Tuning an antibody against a YhgA-like protein

The target was a bacterial protein containing a YhgA-like domain, annotated as a putative transposase. Its binding site combined a helix bearing both hydrophobic and acidic side chains, the loop after that helix, and neighboring strands.

The target sequence, which may cover just one domain, was: MPIMFQFENKRLLLWLVEFQEDKGNFSIYKLMRYTTDLMELHPEAVVIPAVLFTDRKKWRTDVMKKLESKMADRTFVHFEYIFCKLFDFNAAYY

The starting antibody Fv was: VH: QVQLQQSGPGLVKPSQTLSLTCTVAGGSISNAFNGWSWIRQPAGKGLEWIGRIYSNEIAFYNPSLKSRVTISVDTSKNQFSLRLSSVTAEDTAVYYCARIAFLEDLFGQYMDVWGKGTTVTVSS VL: AIRMTQSPSSLSASVGDRVTITCQASQDIRSYLNWYQQKPGKAPKLLIYVASTLHTGVPSRFSGSGFGTDFTFTISSLQPEDIATYYCQQYRRKSWTFGQGTKLEIK

Predicted starting complex, target first:
């Protein structure tokens, strides 16, 4: 389920934060649909999609971090989100 | 409990500007999770949405009225207002203000608190 | 703008009857539809939001359903205090619209 945050100040920022415990259930297409729906319902705000992956397993494959539709040097659709992985086995770089 | 208190004249002459004010009691007009709406209803007829405004002063209007309508917020007085210019007899109606609430997931939006209404007659 | 057409425009029913009101959108509005009740001489009151969810304090005899363009509002057992005009309202686009209303009377 999406969770909403608002940052302070006079800007209306609507954070669409999704928590994913199993990366196999993540769909960037579903996230894009939620994002565009909220943009349409809240034209007064900026919608910021973000996903926190809480999966404790080591990943064998990555997740999609962007979705594009493009041809040659033209991009017709570009969608991305703020990616965060809570249990990163490379966290020693902190 | 949030309440909306309407004020403004009940009689306006043709070609003048109708000006109504809605004061928010028991809440803040600066709440980022609320919007503020104006609606009208001619006698014996249905509801017509006029427009809405948010705490960042971004507003949206019914296209049929857009050229004549302005909605504004005054945070120092905890109020939002309606101005409708160049009125005619067709603008005679009961005018309501309402609070827009958002469902927690932000996919729901609805007008959950309404003012009692102001009867406005446009007559010479 | 998205047109909202209610049916019927008015109806009379007896206490205890099941009452059904429909609302049709000119474009797909998914579930982004609310139902309001307006008793004579009063401001409208929210009953149902997001097509089917009852607002706090609304009696369980009220219900709503639908998705896309066709929506239904039902009173399972009509009560005398349900005399009112009922409005659907869509919020999918920047320009919000109400249906024309359905006036409900008790026989």
């Amino acid at each position: 389920m999406p969770i909403m945050f608002q940052f302070e100040n006079k800007r209306l920022l609507l954070w669409l934060v999704e928590f994913q415990e199993d990366k196999g259930n993540f769909s960037i297409y579903k996230l894009m649909r939620y994002t565009t729906d909220l943009m349409e319902l809240h034209p007064e705000a900026v919608v910021i999609p973000a996903v926190l992956f809480t999966d404790r397993k080591k990943w064998r494959t990555d997740v999609m971090k962007k979705l594009e539709s493009k041809m040659a040097d033209r991009t017709f659709v570009h969608f991305e989100y703020i990616f965060c992985k809570l249990f990163d086995f490379n966290a020693a770089y902190y | 409990q949030v309440q909306l208190q309407q004020s403004g004249p009940g009689l306006v002459k043709p070609s003048q500007t109708l000006s109504l004010t809605c004061t928010v009691a028991g809440g803040s007009i600066s709440n980022a999770f609320n919007g503020w709406s104006w609606i009208r209803q001619p006698a014996g007829k249905g509801l017509e949405w006029i427009g809405r405004i948010y705490s960042n002063e971004i507003a949206f209007y019914n296209p049929s009225l857009k050229s004549r309508v302005t909605i504004s917020v005054d945070t120092s007085k905890n109020q939002f207002s309606l101005r409708l210019s160049s009125v005619t007899a067709e603008d005679t109606a009961v005018y309501y203000c309402a609070r827009i609430a958002f469902l927690e997931d932000l996919f729901g939006q609805y007008m959950d608190v309404w003012g009692k209404g102001t009867t406005v007659t446009v007559s010479s | 703008a998205i047109r909202m057409t209610q049916s019927p425009s008015s109806l009379s029913a007896s206490v205890g009857d099941r009452v059904t009101i429909t609302c049709q959108a000119s474009q797909d509005i998914r579930s982004y539809l609310n139902w309001y009740q307006q008793k004579p001489g009063k401001a409208p009151k929210l009953l149902i939001y997001v097509a089917s969810t009852l607002h706090t304090g609304v009696p369980s005899r009220f219900s709503g359903s639908g998705f896309g363009t066709d929506f239904t509002f039902t009173i399972s057992s009509l009560q005398p205090e349900d005399i009112a005009t009922y409005y659907c309202q869509q919020y999918r686009r920047k320009s919000w619209t109400f249906g024309q209303g359905t006036k409900l009377e008790i026989k």

Every structure and binding outcome here was predicted from modeled complexes, and none was measured. Antibody residues carry HC or LC for the heavy or light chain, unprefixed residues belong to the target, and numbering runs sequentially along each chain shown.

At the outset, the HC CDR3 loop lay across L14, L38, L41 and H42, while HC CDR2 covered P43 and E44. The LC faced D37, E40 and L41 on the helix. Each variant was made from and compared with the baseline, meaning the best design up to that point.

The first variant combined HC Y54→N with HC L106→T, and predicted binding was sharply reduced. The tyrosine had rested against E44, while the leucine had touched M4, L14 and H42 and hydrogen-bonded to H42 through its backbone. The variant could not be placed reliably, so its contacts were unknown. Smaller polar side chains may have covered these surfaces poorly, but neither mutation could be blamed alone.

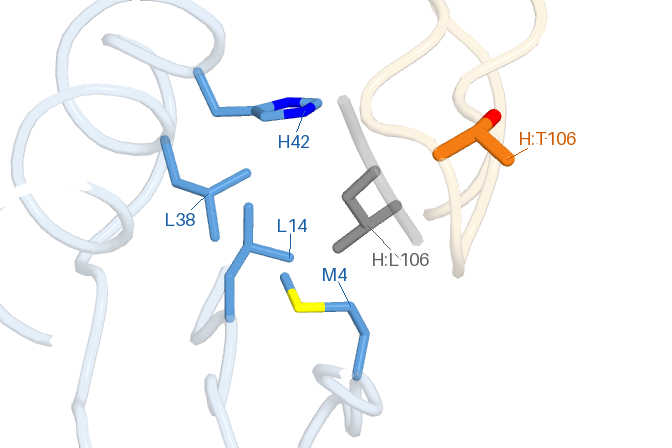
HC L106→T overlaid on the baseline pose, with the old side chain in gray, the new one in orange, and target residues M4, L14, L38 and H42 in blue. The close-ups each come from a single predicted structure, whose polar contacts are dashed; a bond that most other predictions lack is treated as absent in the text.

HC Q109→N left predicted binding essentially unchanged. The shorter amide preserved glutamine's hydrogen bond to the L41 backbone but no longer reached H42. That loss apparently cost little, and the baseline stayed as it was.

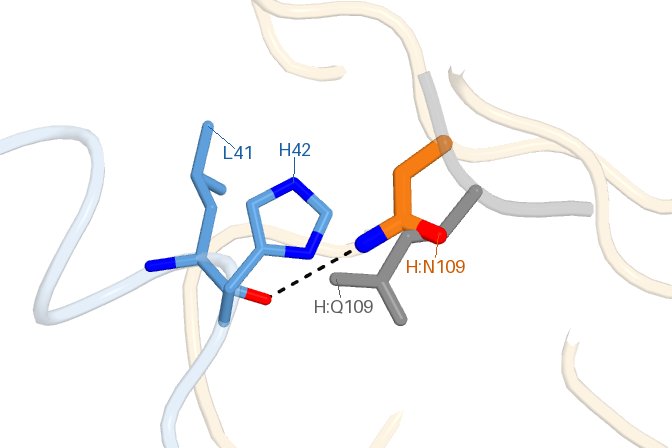
HC Q109→N beside L41 and H42.

Together, LC Y32→L and LC Y91→R were predicted to destabilize the complex severely. Both tyrosines had leaned on L41, and LC Y32 had also hydrogen-bonded to D37. No dependable model of the new complex emerged. Removing aromatic cover from a leucine while bringing a charge near it was a plausible cause.

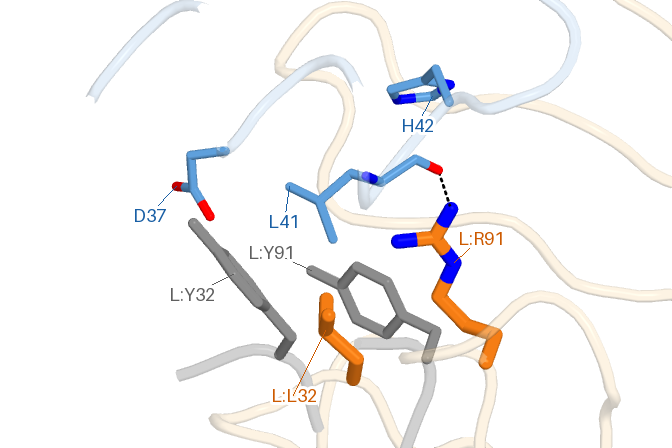
LC Y32→L and LC Y91→R with D37, L41 and H42.

With HC Q109→I, predicted binding was improved. Isoleucine gave up the hydrogen bond to the L41 backbone and instead nestled against both L41 and H42. Since glutamine and asparagine had performed alike, this position seemed to gain more from nonpolar contact than from an amide's hydrogen bond. The variant became the baseline.

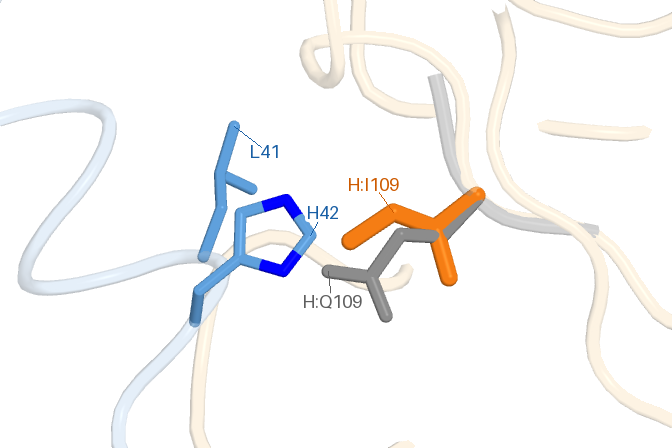
HC Q109→I next to L41 and H42.

HC Y54→K made a poorer predicted binder. Lysine kept the tyrosine's contact with E44, added a salt bridge to it and reached L12, while LC Y32 gained contact with D37. However, HC N56 lost its hydrogen bond to the E44 backbone. Charges must shed water to pair up, so the new bridge may not have repaid the loss of that bond and the aromatic ring.

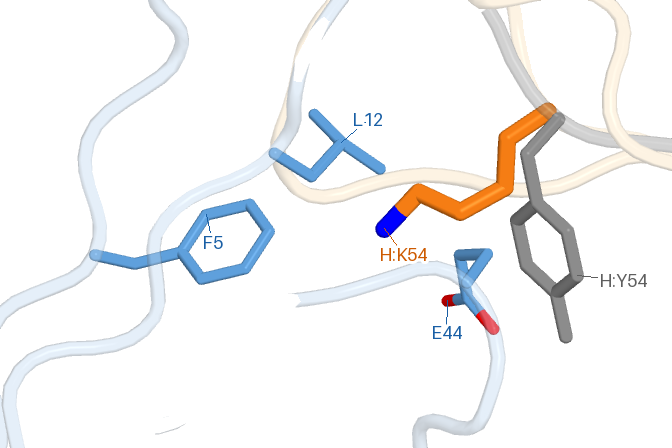
HC Y54→K among F5, L12 and E44.

Pairing HC L106→N with LC Y91→R was predicted to diminish binding greatly. In the baseline, the leucine met L14 and H42, and the tyrosine met L41. The variant's placement was too uncertain to read contacts from. Both mutations put strongly polar groups where target leucines had been covered, so either could have been responsible.

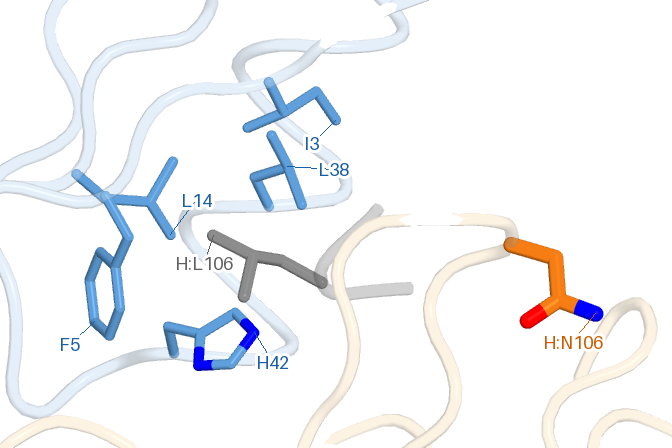
HC L106→N superimposed on the baseline pose, near I3, F5, L14, L38 and H42.

A variant carrying HC A32→V and HC F33→Y was expected to be a stronger binder. Alanine had only grazed F5 and L12, whereas the bulkier valine settled against F5, Q6 and L12. The phenylalanine had lacked a lasting contact, but tyrosine lay against M4 and hydrogen-bonded to its backbone. HC CDR1 thus appeared to grip the strands more fully, although the contributions could not be separated. Both mutations entered the baseline.

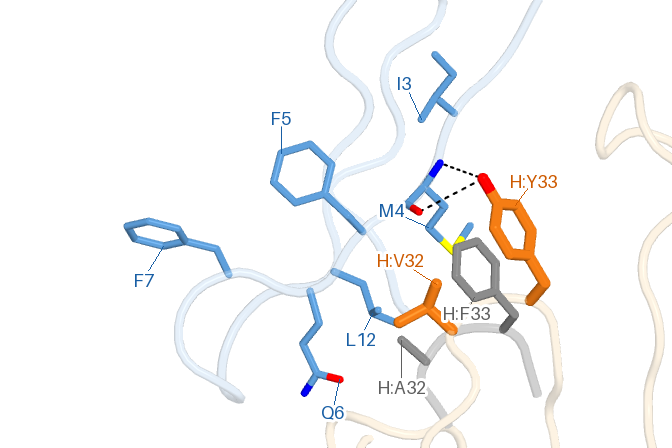
HC A32→V and HC F33→Y alongside M4, F5, Q6 and L12.

Predicted binding held about level after HC I58→K and LC R30→T. Lysine touched E44 as isoleucine had, without forming a salt bridge. Threonine dropped the arginine's bridge to D37, but LC R92 formed one instead and LC Y32 added a hydrogen bond there. These neighbors may have compensated. Neither mutation was kept.

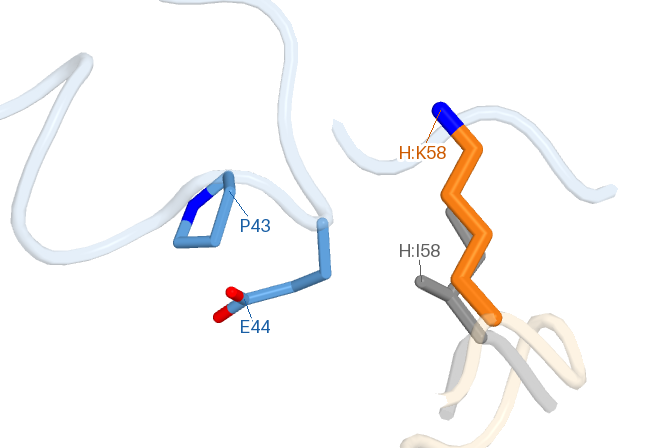
HC I58→K near P43 and E44.

HC F107→R made little difference to predicted binding and was set aside. Phenylalanine had contacted Y34, L38 and L41. Arginine retained Y34 and L41, probably helped by its long hydrocarbon stem, and exchanged the L38 contact for a salt bridge with D37. The trade looked roughly even.

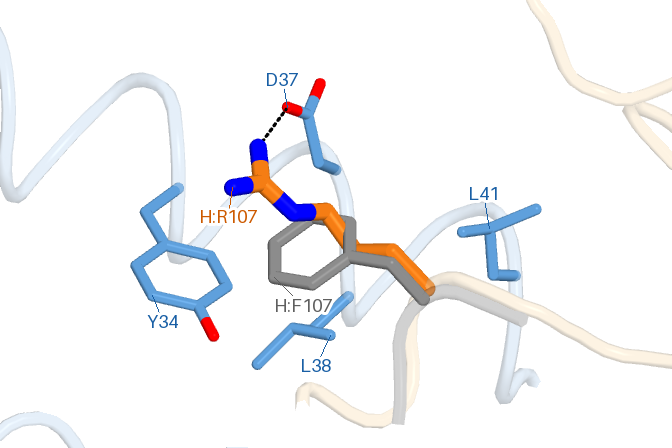
HC F107→R with Y34, D37, L38 and L41.

After LC R92→K, predicted binding was about the same. Lysine reproduced arginine's salt bridge with E40, suggesting that either positive side chain could serve, although LC K94 lost touch with P43. The baseline retained arginine.

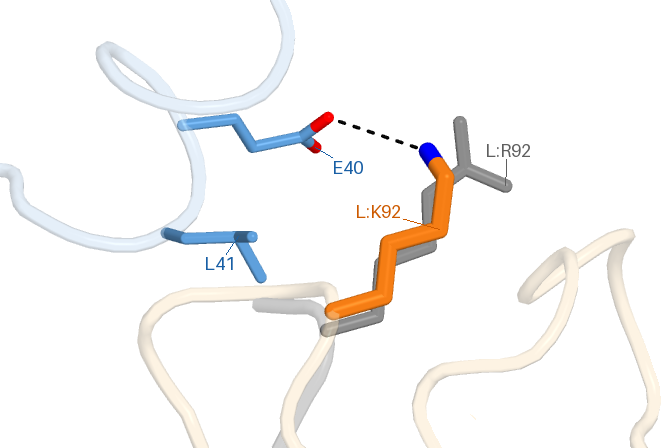
LC R92→K beside E40 and L41.

Combining HC L106→V with LC R92→K reduced predicted binding. Leucine had reached P2, L14 and H42 and made a backbone hydrogen bond to H42, but valine held no consistent contact. HC F102 also lost M4, the HC Y33 hydrogen bond moved from the backbone of M4 to that of F5, and HC V32 picked up F7. Lysine still bridged to E40 and had been neutral alone, so suspicion fell on valine.

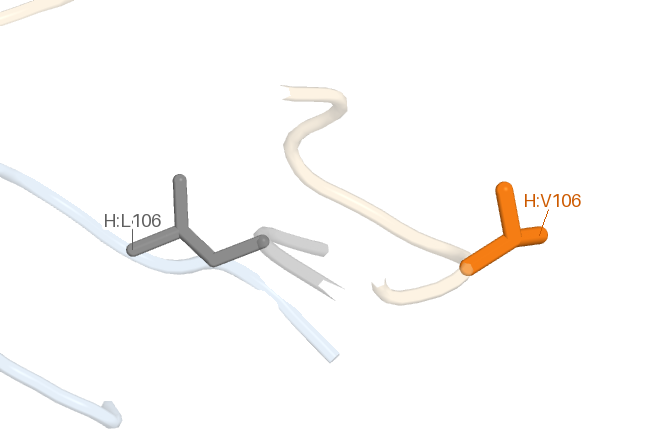
HC L106→V, with the baseline antibody overlaid on the variant's pose.

HC Y33→I was expected to bind about as well as the baseline and was not adopted. Isoleucine merely brushed M4 and lacked tyrosine's hydrogen bond to its backbone, and HC F107 lost contact with Y34. The contacts did not explain why this cost so little, but the result suggested that the tyrosine's bond was dispensable.

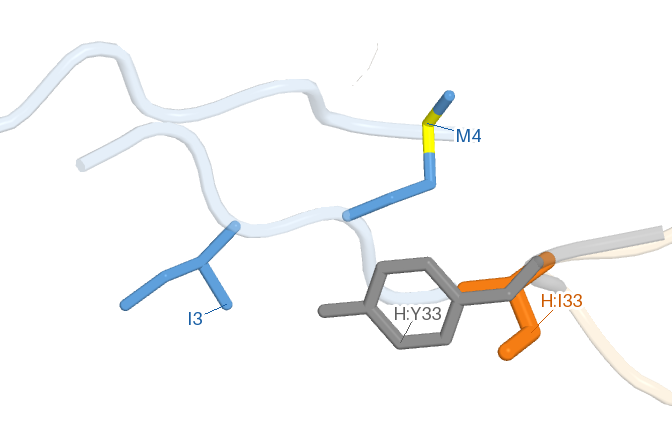
HC Y33→I next to I3 and M4.

HC F60→N plus LC Y91→R gave a much poorer predicted binder. Phenylalanine had covered P43 and E44, while asparagine scarcely reached P43. Arginine made only glancing contact with L41, where tyrosine had sat firmly. HC F102 and HC F107 also lost M4 and L41, respectively. Every variant containing LC Y91→R had fared very badly, which implicated it, though it was never tested alone.

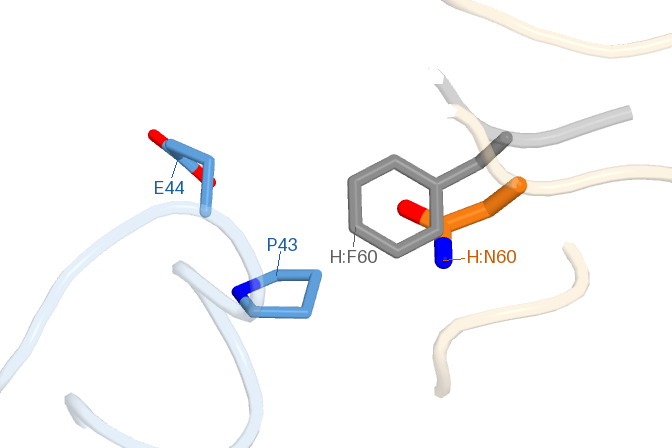
HC F60→N with P43 and E44.

Predicted binding fell steeply with HC R52→Y and HC N56→A. Arginine had only skimmed P43, and its replacement gained a hydrogen bond to E44. Alanine, however, lost asparagine's contacts with K10 and L12 and its bond to the E44 backbone. The antibody shifted, parting HC V32 from L12 and HC Y33 from M4. New contacts with L12 and D37 elsewhere apparently could not offset a disruption that either mutation might have caused.

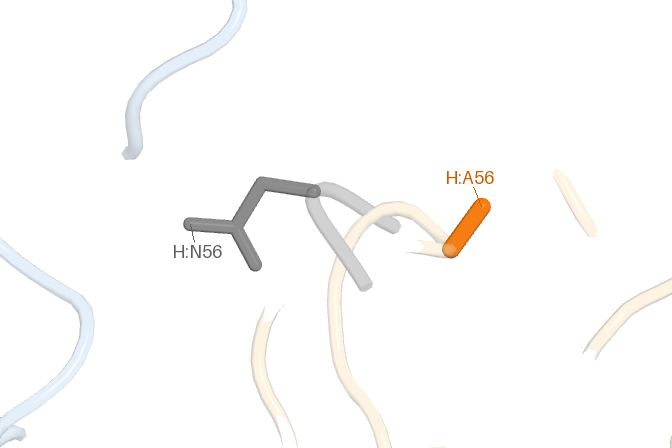
HC N56→A, with the baseline antibody superimposed on the variant's pose.

On its own, HC L106→V was predicted to destabilize the complex. Leucine's contacts with P2, L14 and H42 again vanished, HC F102 lost M4, and HC Y33 slid from M4 to F5. This supported valine as the cause of the earlier decline alongside LC R92→K. Being hydrophobic seemed insufficient here, probably because valine is shorter than leucine and branches closer to the backbone.

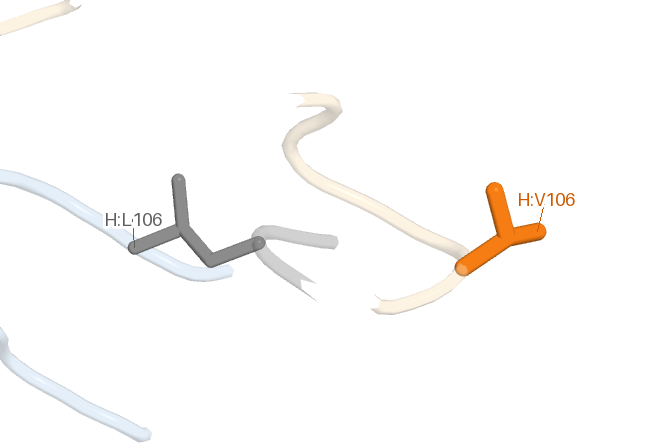
HC L106→V as a single mutation, with the baseline antibody laid over the new pose.

HC F107→R together with LC R93→G was predicted to boost binding. The new arginine again traded L38 for a salt bridge with D37 while keeping Y34 and L41. Glycine surrendered a bridge to E40, but LC R92 settled against that residue, and the HC D105 backbone gained a hydrogen bond to Y34. Because HC F107→R alone had been neutral, glycine probably mattered, by itself or in combination, perhaps by relaxing the loop or thinning its crowded positive charges. Both mutations joined the baseline.

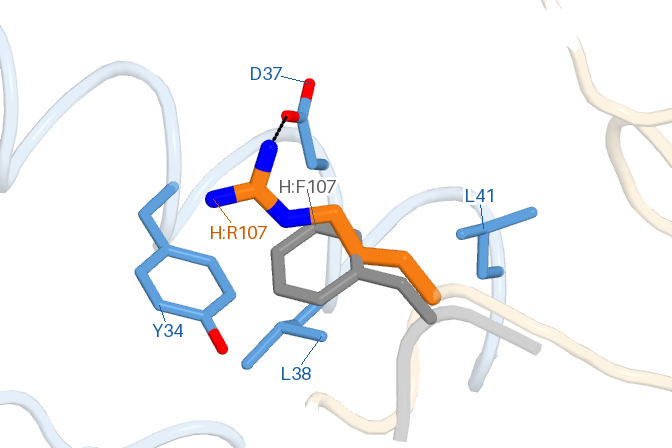
HC F107→R in the paired variant, near Y34, D37, L38 and L41.

HC R107→I produced no clear change in predicted binding. Isoleucine maintained the contacts with Y34 and L41 without the bridge to D37. Phenylalanine, arginine and isoleucine all shared those contacts, suggesting that covering this patch mattered more than charge. Arginine remained in the baseline.

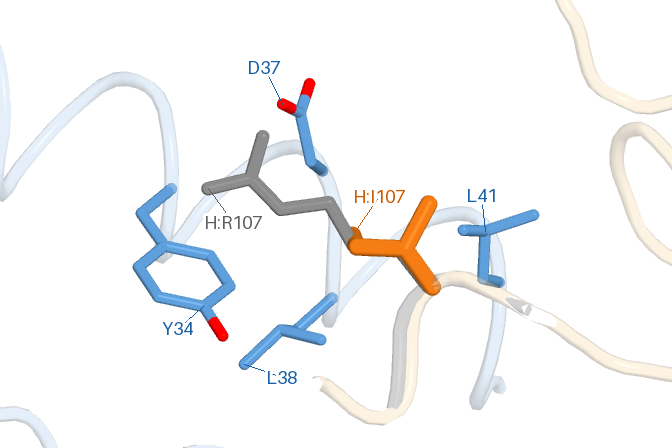
HC R107→I among Y34, D37, L38 and L41.

The variant with HC N56→T and LC R30→Y was a comparable predicted binder. Threonine lost the hydrogen bond to the E44 backbone but kept K10 and L12 and added Q6 and R11. Tyrosine gave up the salt bridge with D37 and hardly reached E40. Threonine's wider contact may have balanced these losses, and neither mutation was carried forward.

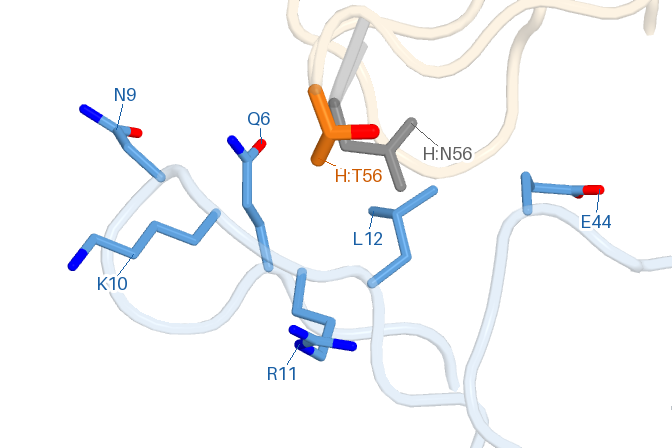
HC N56→T with Q6, K10, R11, L12 and E44.

The best design overall carried HC A32→V, HC F33→Y, HC F107→R, HC Q109→I and LC R93→G. It had a confidently modeled interface and was expected to be a far stronger binder than the starting antibody.

Its sequence was: VH: QVQLQQSGPGLVKPSQTLSLTCTVAGGSISNVYNGWSWIRQPAGKGLEWIGRIYSNEIAFYNPSLKSRVTISVDTSKNQFSLRLSSVTAEDTAVYYCARIAFLEDLRGIYMDVWGKGTTVTVSS VL: AIRMTQSPSSLSASVGDRVTITCQASQDIRSYLNWYQQKPGKAPKLLIYVASTLHTGVPSRFSGSGFGTDFTFTISSLQPEDIATYYCQQYRGKSWTFGQGTKLEIK

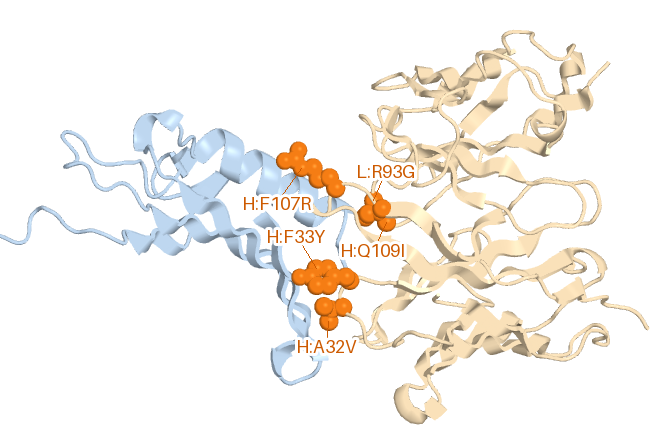
The whole final complex, with the target in pale blue, the antibody in pale orange, and side chains that differ from the start as orange spheres.

For this target, the predictions favored close nonpolar cover around L41 and H42. That meant isoleucine over an amide at HC 109, and leucine at HC 106 to reach P2, L14 and H42. HC 107 accepted varied side chains that covered Y34 and L41. The best design also kept aromatic rings at LC 32 and LC 91 against L41, and at HC 54 and HC 60 against the target's loop, though only HC 54 was changed alone. Along the strands, the predictions favored HC V32 and HC Y33 as a pair, with isoleucine tolerated at HC 33, and accepted a small polar residue, asparagine or threonine, at HC 56.

Charge was more negotiable. Arginine or lysine at LC 92 served E40, but several other salt bridges could go without a net predicted penalty, and adding one did not ensure a gain. The predictions disfavored shortening HC L106, putting lysine at HC 54, combining HC R52→Y with HC N56→A, and the pairs that brought a polar residue to HC 106 or arginine to LC 91. Above all, they favored preserving the fit over the target's hydrophobic patch and extending it toward the strands.